User: What surface does this nanobody cover on its target, a fibronectin type-III domain of the human collagen alpha-1(VII) chain?

Target: VEQTLRPVILGPTSILLSWNLVPEARGYRLEWRRETGLEPPQKVVLPSDVTRYQLDGLQPGTEYRLTLYTLLEGHEVATPATVVPTGPELP

Starting nanobody: QVQLVESGGSLVQPGGSLRLSCAASGRTDSINFVGWFRQAPGKEREFVAAIVWFADIANYADSAKGRFTLSRDNTKNTVYLQMNSLKPDDTAVYYCAARTGIYMLRRVRDADYWGQGTQVTVSS

A model of the two together, with the target as the first chain:
């Protein structure tokens, strides 16, 4: 199953992520964390018909590491990690 | 390369409505945002509204909020600007713009591609 994670930056605290529908998927799990942080990733589990998700409340000017897991019967497949900066804090 | 063609500009009375269209062609898979800017006589081109090319997430200038709505038709590679409650101050040439970068389209310098413009005139 080939999958890509497409980010766009909506603002200093928001990233919109999109991906391809996988017909056999049972759902998706999106994980994100600050690139430099040691805390466990935050995550959300999404239905199989959802192909985009907006992250809000992020820190401005901060790189986030993002991974999408496609959930299949009996296993899961991860995208390569994508590192995306939020925009700088607006004055 | 991306080409943008606007249509729908017209003369309307104050309080009237218009729908502008922006049809995109070429490498439309590279577009992340499409938006509208406008330029009134003697003024600089200013932001009106922009939308994510593949999602119904839009930002509006204060002058447009509550009166203008962006929408998309993915089957036609087209973005629409529905303009309601038009005022004489809305008179301008309206330009469609596209951005291929990942940051939201907000400023004239953010746009990578421009259409030719369509004239909107609001007059009694």
């Amino acid at each position: 199953v080939e999958q890509t994670l497409r980010p766009v930056i909506l603002g200093p605290t928001s990233i919109l992520l999109s991906w391809n529908l996988v017909p056999e998927a049972r759902g998706y799990r999106l994980e994100w964390r600050r690139e430099t942080g040691l805390e466990p990733p935050q995550k959300v589990v999404l239905p199989s018909d959802v192909t985009r998700y907006q992250l809000d409340g992020l820190q401005p000017g901060t790189e986030y590491r993002l991974t999408l897991y496609t959930l299949l019967e009996g296993h899961e497949v991860a995208t390569p990690a994508t590192v995306v900066p939020t925009g700088p804090e607006l004055p | 390369q991306v080409q943008l063609v606007e249509s729908g500009g017209s003369l309307v009375q104050p309080g009237g409505s218009l729908r502008l269209s922006c049809a995109a062609s070429g490498r439309t898979d590279s577009i992340n945002f499409v938006g509208w800017f406008r330029q009134a006589p003697g003024k600089e081109r200013e932001f009106v509204a922009a939308i994510v090319w593949f999602a119904d997430i839009a930002n509006y200038a204060d002058s447009a909020k509550g009166r203008f709505t962006l929408s998309r038709d993915n089957t036609k590679n087209t973005v629409y600007l529905q303009m309601n409650s038009l005022k004489p101050d809305d008179t301008a040439v309206y330009y469609c713009a596209a951005r291929t970068g990942i940051y939201m389209l907000r400023r004239v310098r953010d746009a990578d591609y421009w259409g030719q413009g369509t004239q909107v005139t609001v007059s009694s």

Model: It covers a patch of strands where the target's hydrophobic Val8, Ile9, Leu10 and Leu16 are joined by Arg6, Ser18 and Arg52. CDR1 meets Arg6 and Val8, CDR2 lies across Leu16 and its neighbours, and CDR3 pairs its backbone with Ile9. All structures and binding outcomes here are computed predictions, not measurements. Numbering is sequential along each chain, without an antibody scheme.

User: Do leucine in place of the binder's Ile102 and isoleucine in place of Tyr103 weaken or strengthen its grip?

Model: Neither; the predicted grip is essentially unchanged, so the starting design remains the incumbent. Both CDR3 positions still rest against target Ile9, and Leu102 keeps the backbone hydrogen bond. It also reaches target Pro7, without evident benefit.

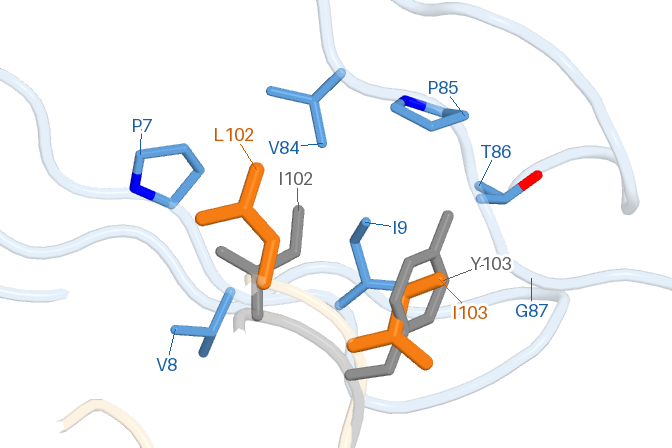
Leu102 and Ile103 near target Pro7 and Ile9, with old side chains gray, new ones orange and target residues blue. These views use one predicted model apiece and draw its polar contacts as dashes; the discussion ignores those that don't recur across predictions.

User: Would tyrosine in place of Ile102 and phenylalanine in place of Met104 be worth keeping?

Model: No, predicted binding declines sharply. Both original residues hydrogen-bond to the backbone of target Ile9, whereas this candidate has no reliable placement. Added bulk may disrupt that pairing, but neither ring can be blamed alone.

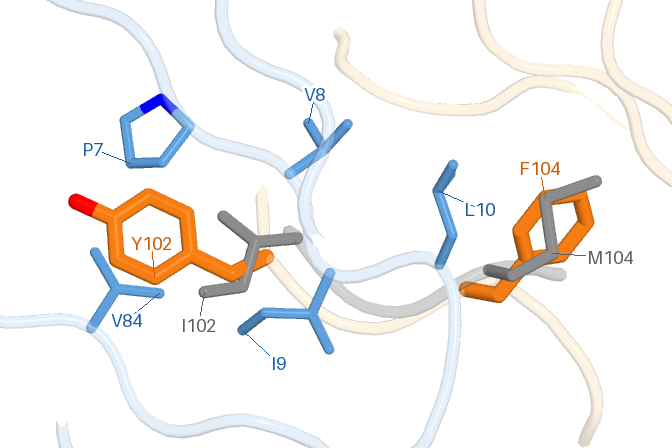
Tyr102 and Phe104 near target Ile9 and Leu10.

User: Tighter or looser binding with tryptophan in place of Ile57 and arginine in place of Tyr103?

Model: Tighter, as modelled, and this candidate becomes the incumbent. In CDR2, Ile57 touches target Leu10 and Leu16, while Trp57 touches only Leu10. Arg103 preserves the contact with target Ile9, plausibly through its aliphatic stem. Framework Arg72 also comes near target Arg52, a potentially repulsive pairing, so the contacts do not readily explain the gain.

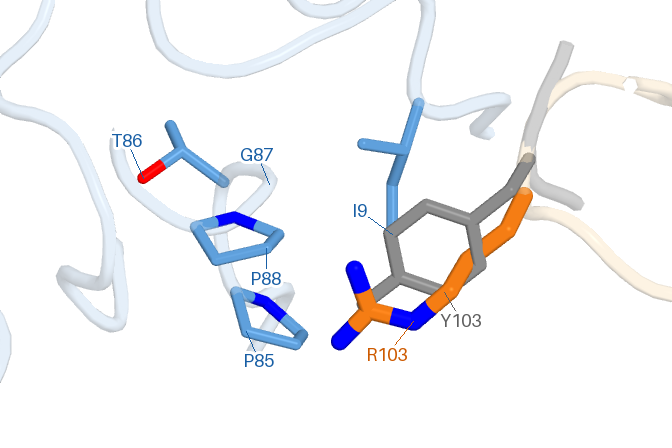
Arg103 near target Ile9 and Pro85 through Pro88.

User: Would a candidate with serine in place of Val52 and glutamine in place of Phe54 beat that incumbent?

Model: Probably not; it is predicted to fall far short. The incumbent's Val52 sits against target Leu16, and its Phe54 spans target Arg6, Val8 and Ser18. The polar replacements yield no dependable pose, perhaps because they cover this partly hydrophobic surface poorly.

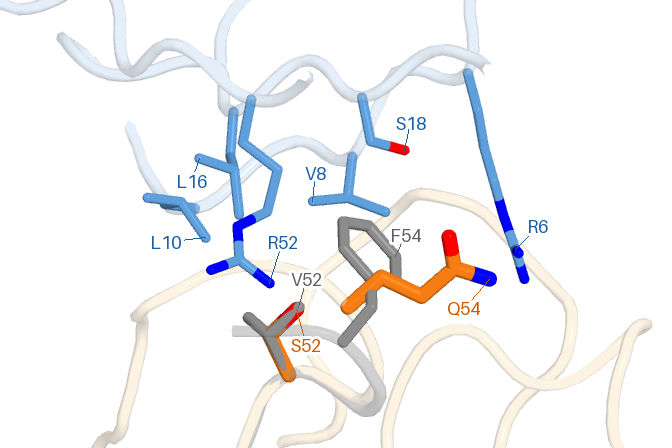
Ser52 and Gln54, laid onto the incumbent's pose, near target Val8 and Leu16.

User: Do glycine in place of Phe33 and threonine in place of Ala55 weaken or strengthen the grip?

Model: They greatly weaken the predicted grip. Thr55 meets target Arg52 more fully than alanine does, but Gly33 gives up the ring's contact with target Val8. Binder Asn32 and Phe54 also leave Val8, and Asn32 loses its hydrogen bond to target Arg6, suggesting that Phe33 supports its neighbours.

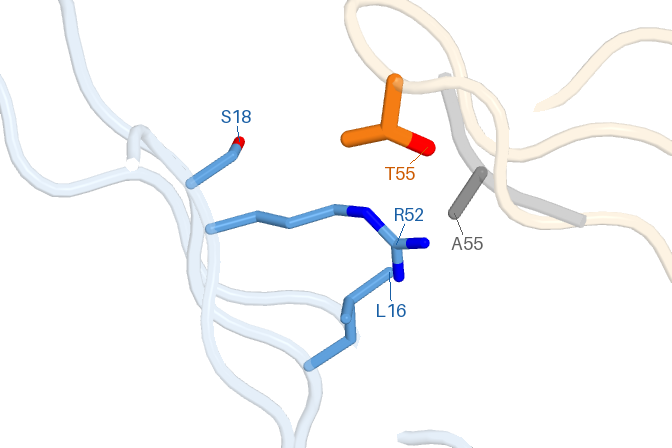
Thr55 near target Leu16, Ser18 and Arg52.

User: Would isoleucine in place of Trp57 and threonine in place of Met104 be worth adopting?

Model: No, computed binding drops steeply. Position 57 trades target Leu10 for Leu16. Thr104 keeps the backbone bond to target Ile9 but no longer reaches Leu10, and binder Arg106 loses its hydrogen bond there. Uncovering Leu10 is a plausible cause.

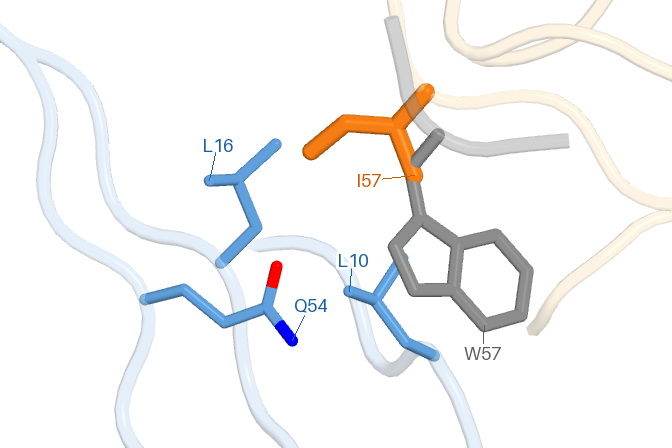
Ile57 near target Leu10, Leu16 and Gln54.

User: Tighter or looser with tyrosine in place of Ile102 and glycine in place of Arg103?

Model: Much looser, by prediction. Both incumbent residues lie against target Ile9, and the candidate cannot be placed with confidence. Tyr102 has now appeared in two poor candidates, hinting that it fits badly, though each carries another substitution.

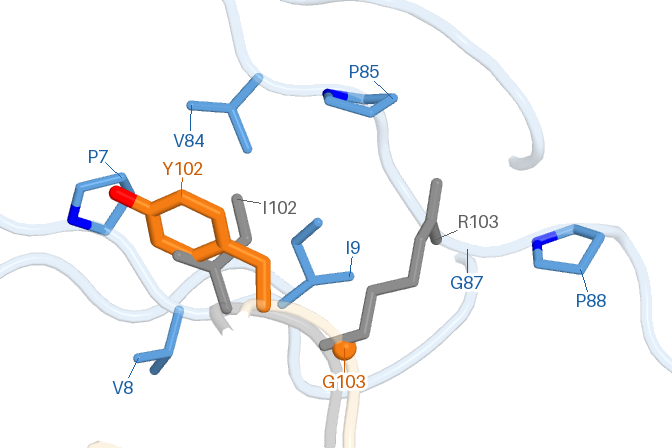
Tyr102 and Gly103, laid onto the incumbent's pose, near target Pro7, Ile9 and Pro85.

User: Would leucine in place of Asp29 and leucine in place of Val52 beat the incumbent?

Model: Probably not; expected binding is far weaker. Asp29 only grazes target Arg6, while Val52 contacts target Leu16. No trustworthy pose emerges with the leucines, so crowding at binder position 52 is only a possibility.

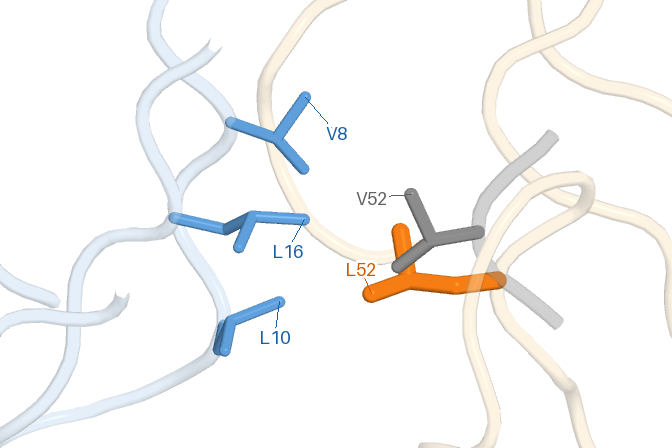
Leu52 near target Val8, Leu10 and Leu16.

User: Is the grip weaker or stronger with tyrosine in place of Ile31 and alanine in place of Phe54?

Model: Far weaker in the model. Binder positions 31 and 32 lose their hydrogen bonds to target Arg6, and Ala54 merely brushes the surface that phenylalanine covers. Binder Ala55 gains contacts with target Leu16 and Arg52, apparently too little to compensate.

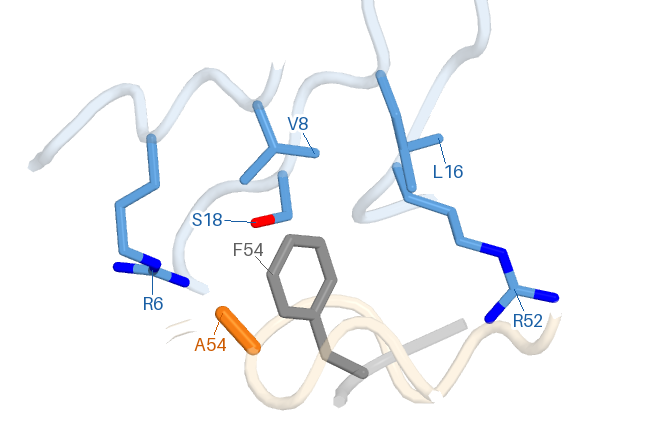
Ala54 near target Arg6, Val8 and Ser18.

User: Would glycine in place of Asn32 and leucine in place of Phe54 be worth keeping?

Model: No, predicted binding declines greatly, with no convincing pose. Asn32 and Phe54 both engage target Arg6 and Val8. Glycine has no side chain to offer, and leucine, though hydrophobic, may be a poor match for a surface that accommodates a flat ring.

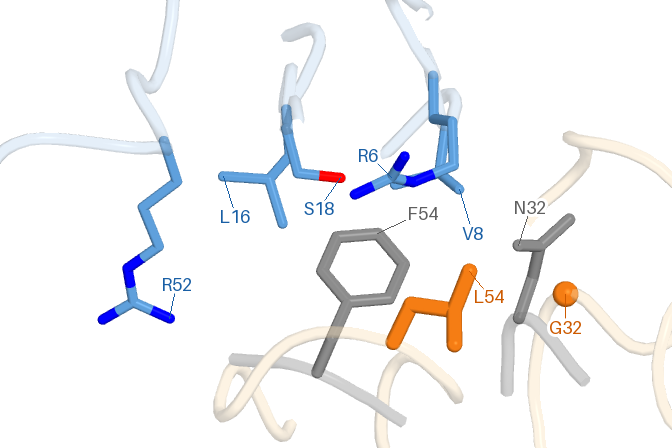
Gly32 and Leu54 near target Arg6, Val8 and Ser18.

User: Tighter or looser with leucine in place of Ile31 and asparagine in place of Phe33?

Model: Much looser, as computed. Asn33 scarcely reaches target Val8, binder Asn32 and Phe54 leave it, and positions 31 and 32 lose their bonds to target Arg6. The resemblance to the Gly33 candidate again suggests that Phe33 organises this region.

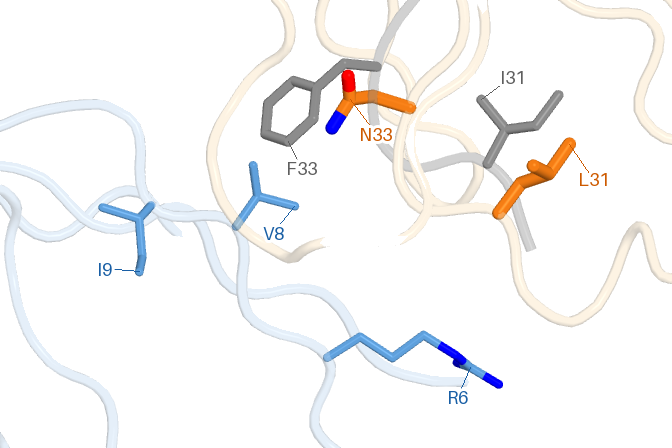
Leu31 and Asn33 near target Arg6 and Val8.

User: Would tryptophan in place of Phe33 and isoleucine in place of Trp57 outdo the incumbent?

Model: Probably not; the prediction puts them far behind. Trp33 touches target Val8 and Leu10, and Ile57 touches target Leu10 and Leu16. Yet binder Met104 and Arg106 lose their hydrogen bonds to the target backbone. The extra packing may come at the price of displacing CDR3.

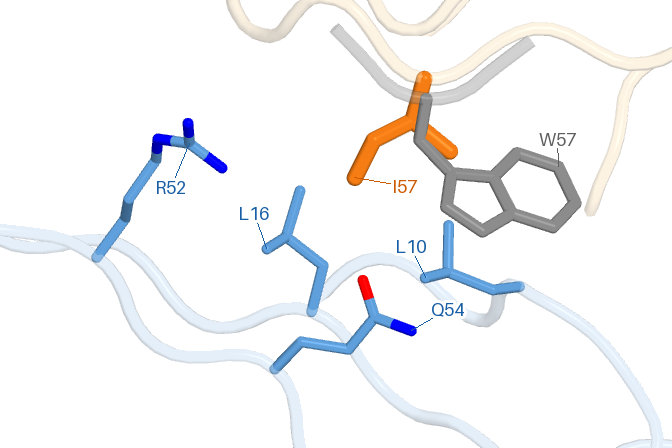
Ile57 near target Leu10, Leu16 and Arg52.

User: Do serine in place of Asp29 and isoleucine in place of Phe54 weaken or strengthen binding?

Model: They weaken predicted binding severely, leaving the pose uncertain. Asp29 has only a glancing contact with target Arg6, so losing Phe54's broad coverage seems the likelier cause, in line with the other replacements of that ring.

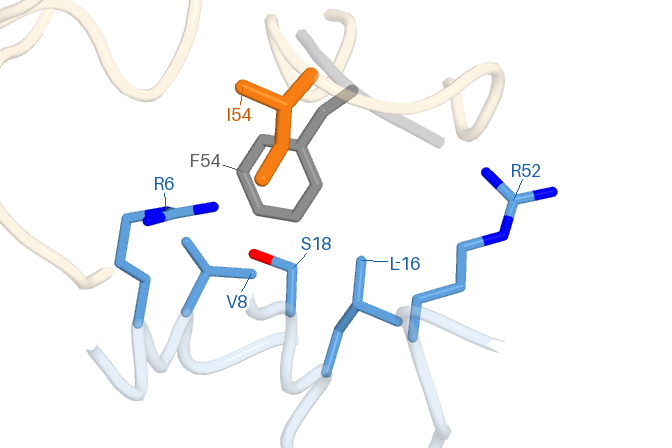
Ile54 near target Arg6, Val8 and Ser18.

User: Would phenylalanine in place of Met104 and glycine in place of Leu105 be worth keeping?

Model: Yes, predicted binding improves, and both join Trp57 and Arg103 in the new incumbent. Like methionine, Phe104 bonds to the backbone of target Ile9 and leans on Leu10. Position 105 has no stable contact either way, and binder Arg106 loses its bond to Leu10. The ring may cover Leu10 better, or glycine may relax the loop. Phe104's earlier poor showing may therefore reflect its pairing with Tyr102, or the absence of Gly105.

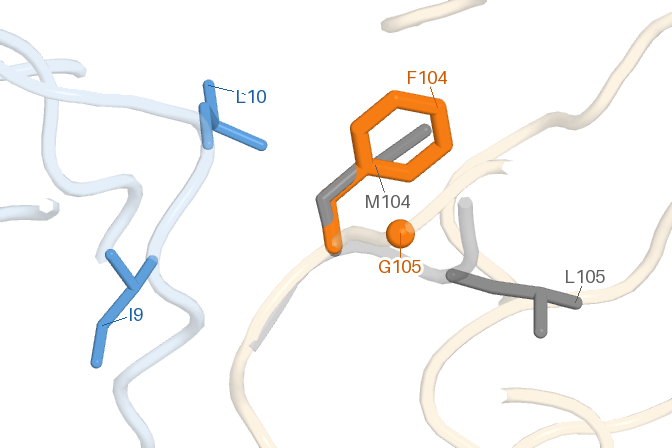
Phe104 and Gly105 with target Ile9 and Leu10.

User: Tighter or looser with phenylalanine in place of Val52 and tyrosine in place of Ala55?

Model: Far looser in the prediction, with no settled pose. In this incumbent, Val52 nestles against target Val8 and Leu16, while Ala55 skims target Leu16 and Arg52. There may be too little room for two aromatic rings.

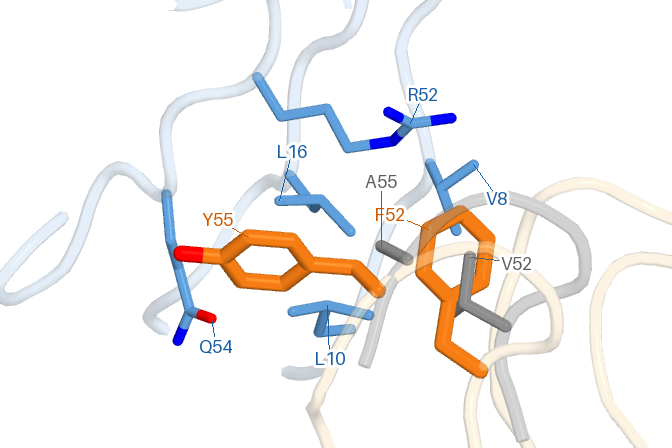
Phe52 and Tyr55 near target Val8, Leu16 and Arg52.

User: Would tyrosine in place of Phe33 and arginine in place of Phe54 beat the incumbent?

Model: Probably not; modelled binding falls far short. Tyr33 loses target Val8, and Arg54 brings a positive charge beside target Arg6, whose hydrogen bonds to binder Ile31 and Asn32 disappear. Repulsion and a poorly accommodated hydroxyl could both contribute, despite new backbone bonds to target Arg52.

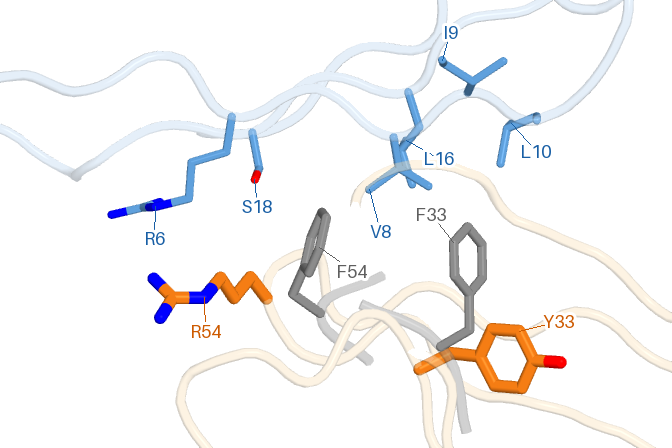
Tyr33 and Arg54 near target Arg6 and Val8.

User: Do serine in place of Asp29 and methionine in place of Phe104 weaken or strengthen the grip?

Model: They weaken the computed grip greatly. Ser29 retains the backbone bond that Asp29 now makes to target Arg6, and Met104 retains the contacts with target Ile9 and Leu10. Only binder Phe54's backbone bond to target Arg52 disappears, which hardly explains so large a decline.

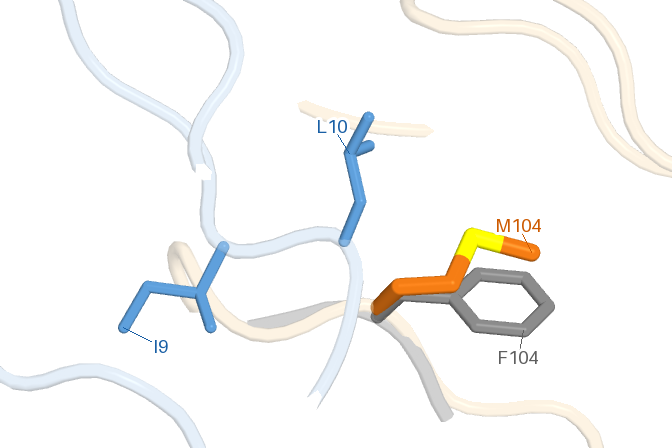
Met104 near target Ile9 and Leu10.

User: Would glutamate in place of Asp29 and isoleucine in place of Val52 be worth adopting?

Model: No, predicted binding declines. Glu29 keeps the backbone bond to target Arg6, and Ile52 still meets target Val8 and Leu16, but binder Phe54 again loses its bond to target Arg52. Even one extra carbon at each position may shift the fit.

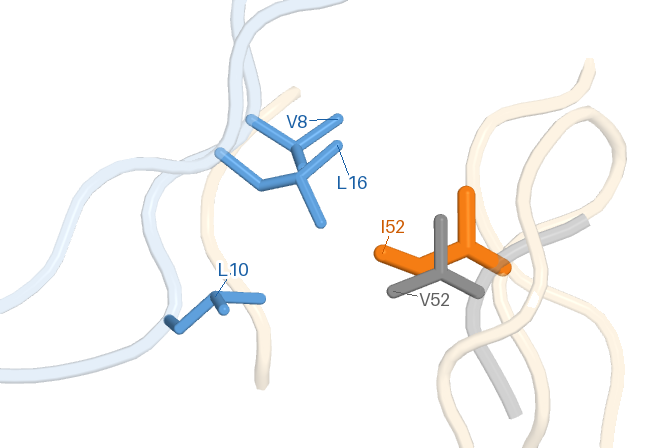
Ile52 near target Val8, Leu10 and Leu16.

User: Tighter or looser with asparagine in place of Trp57 and valine in place of Ile102?

Model: Much looser, as modelled. Val102 preserves the backbone bond and packing with target Ile9, whereas Asn57 exchanges contact with target Leu10 for a hydrogen bond to target Gln54. That bond must compete with water and probably cannot repay the lost hydrophobic burial.

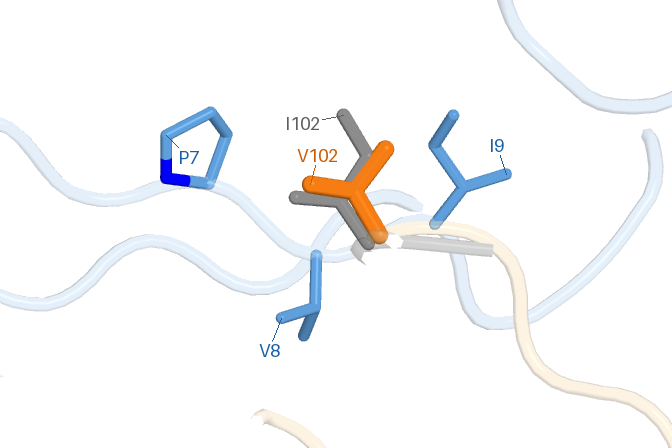
Val102 near target Pro7, Val8 and Ile9.

User: Which design comes out best, and what does this target want from a binder?

Model: The best predicted binder carries Trp57, Arg103, Phe104 and Gly105, and its interface is modelled with moderate confidence.

Final nanobody: QVQLVESGGSLVQPGGSLRLSCAASGRTDSINFVGWFRQAPGKEREFVAAIVWFADWANYADSAKGRFTLSRDNTKNTVYLQMNSLKPDDTAVYYCAARTGIRFGRRVRDADYWGQGTQVTVSS

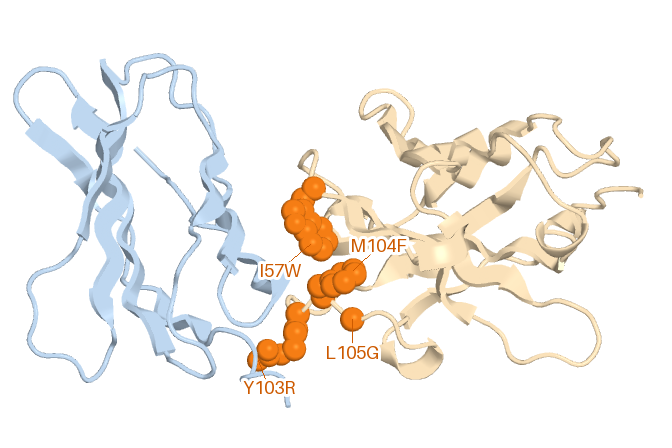
The final complex, with the target pale blue, the binder pale orange and side chains that differ from the start as orange spheres.

The predictions favor hydrophobic cover over the target's Val8, Ile9, Leu10 and Leu16, held in register by hydrogen bonds. On the binder, that means phenylalanines at 33 and 54 around Val8, a compact valine at 52, and large aromatics at 57 and 104 against Leu10, accompanied by Gly105. Asn32 and the CDR1 backbone hold target Arg6, while the backbones of 102 and 104 pair with target Ile9. Isoleucine or leucine suits binder position 102, and 103 accepts varied side chains that can lie against Ile9.

The predictions disfavor replacing Phe33 or Phe54, enlarging Val52, putting tyrosine at 102, or trading cover of target Leu10 for small polar residues. Every candidate that changes Asp29 also falls behind. Because all substitutions come in pairs, each single-position preference remains an inference.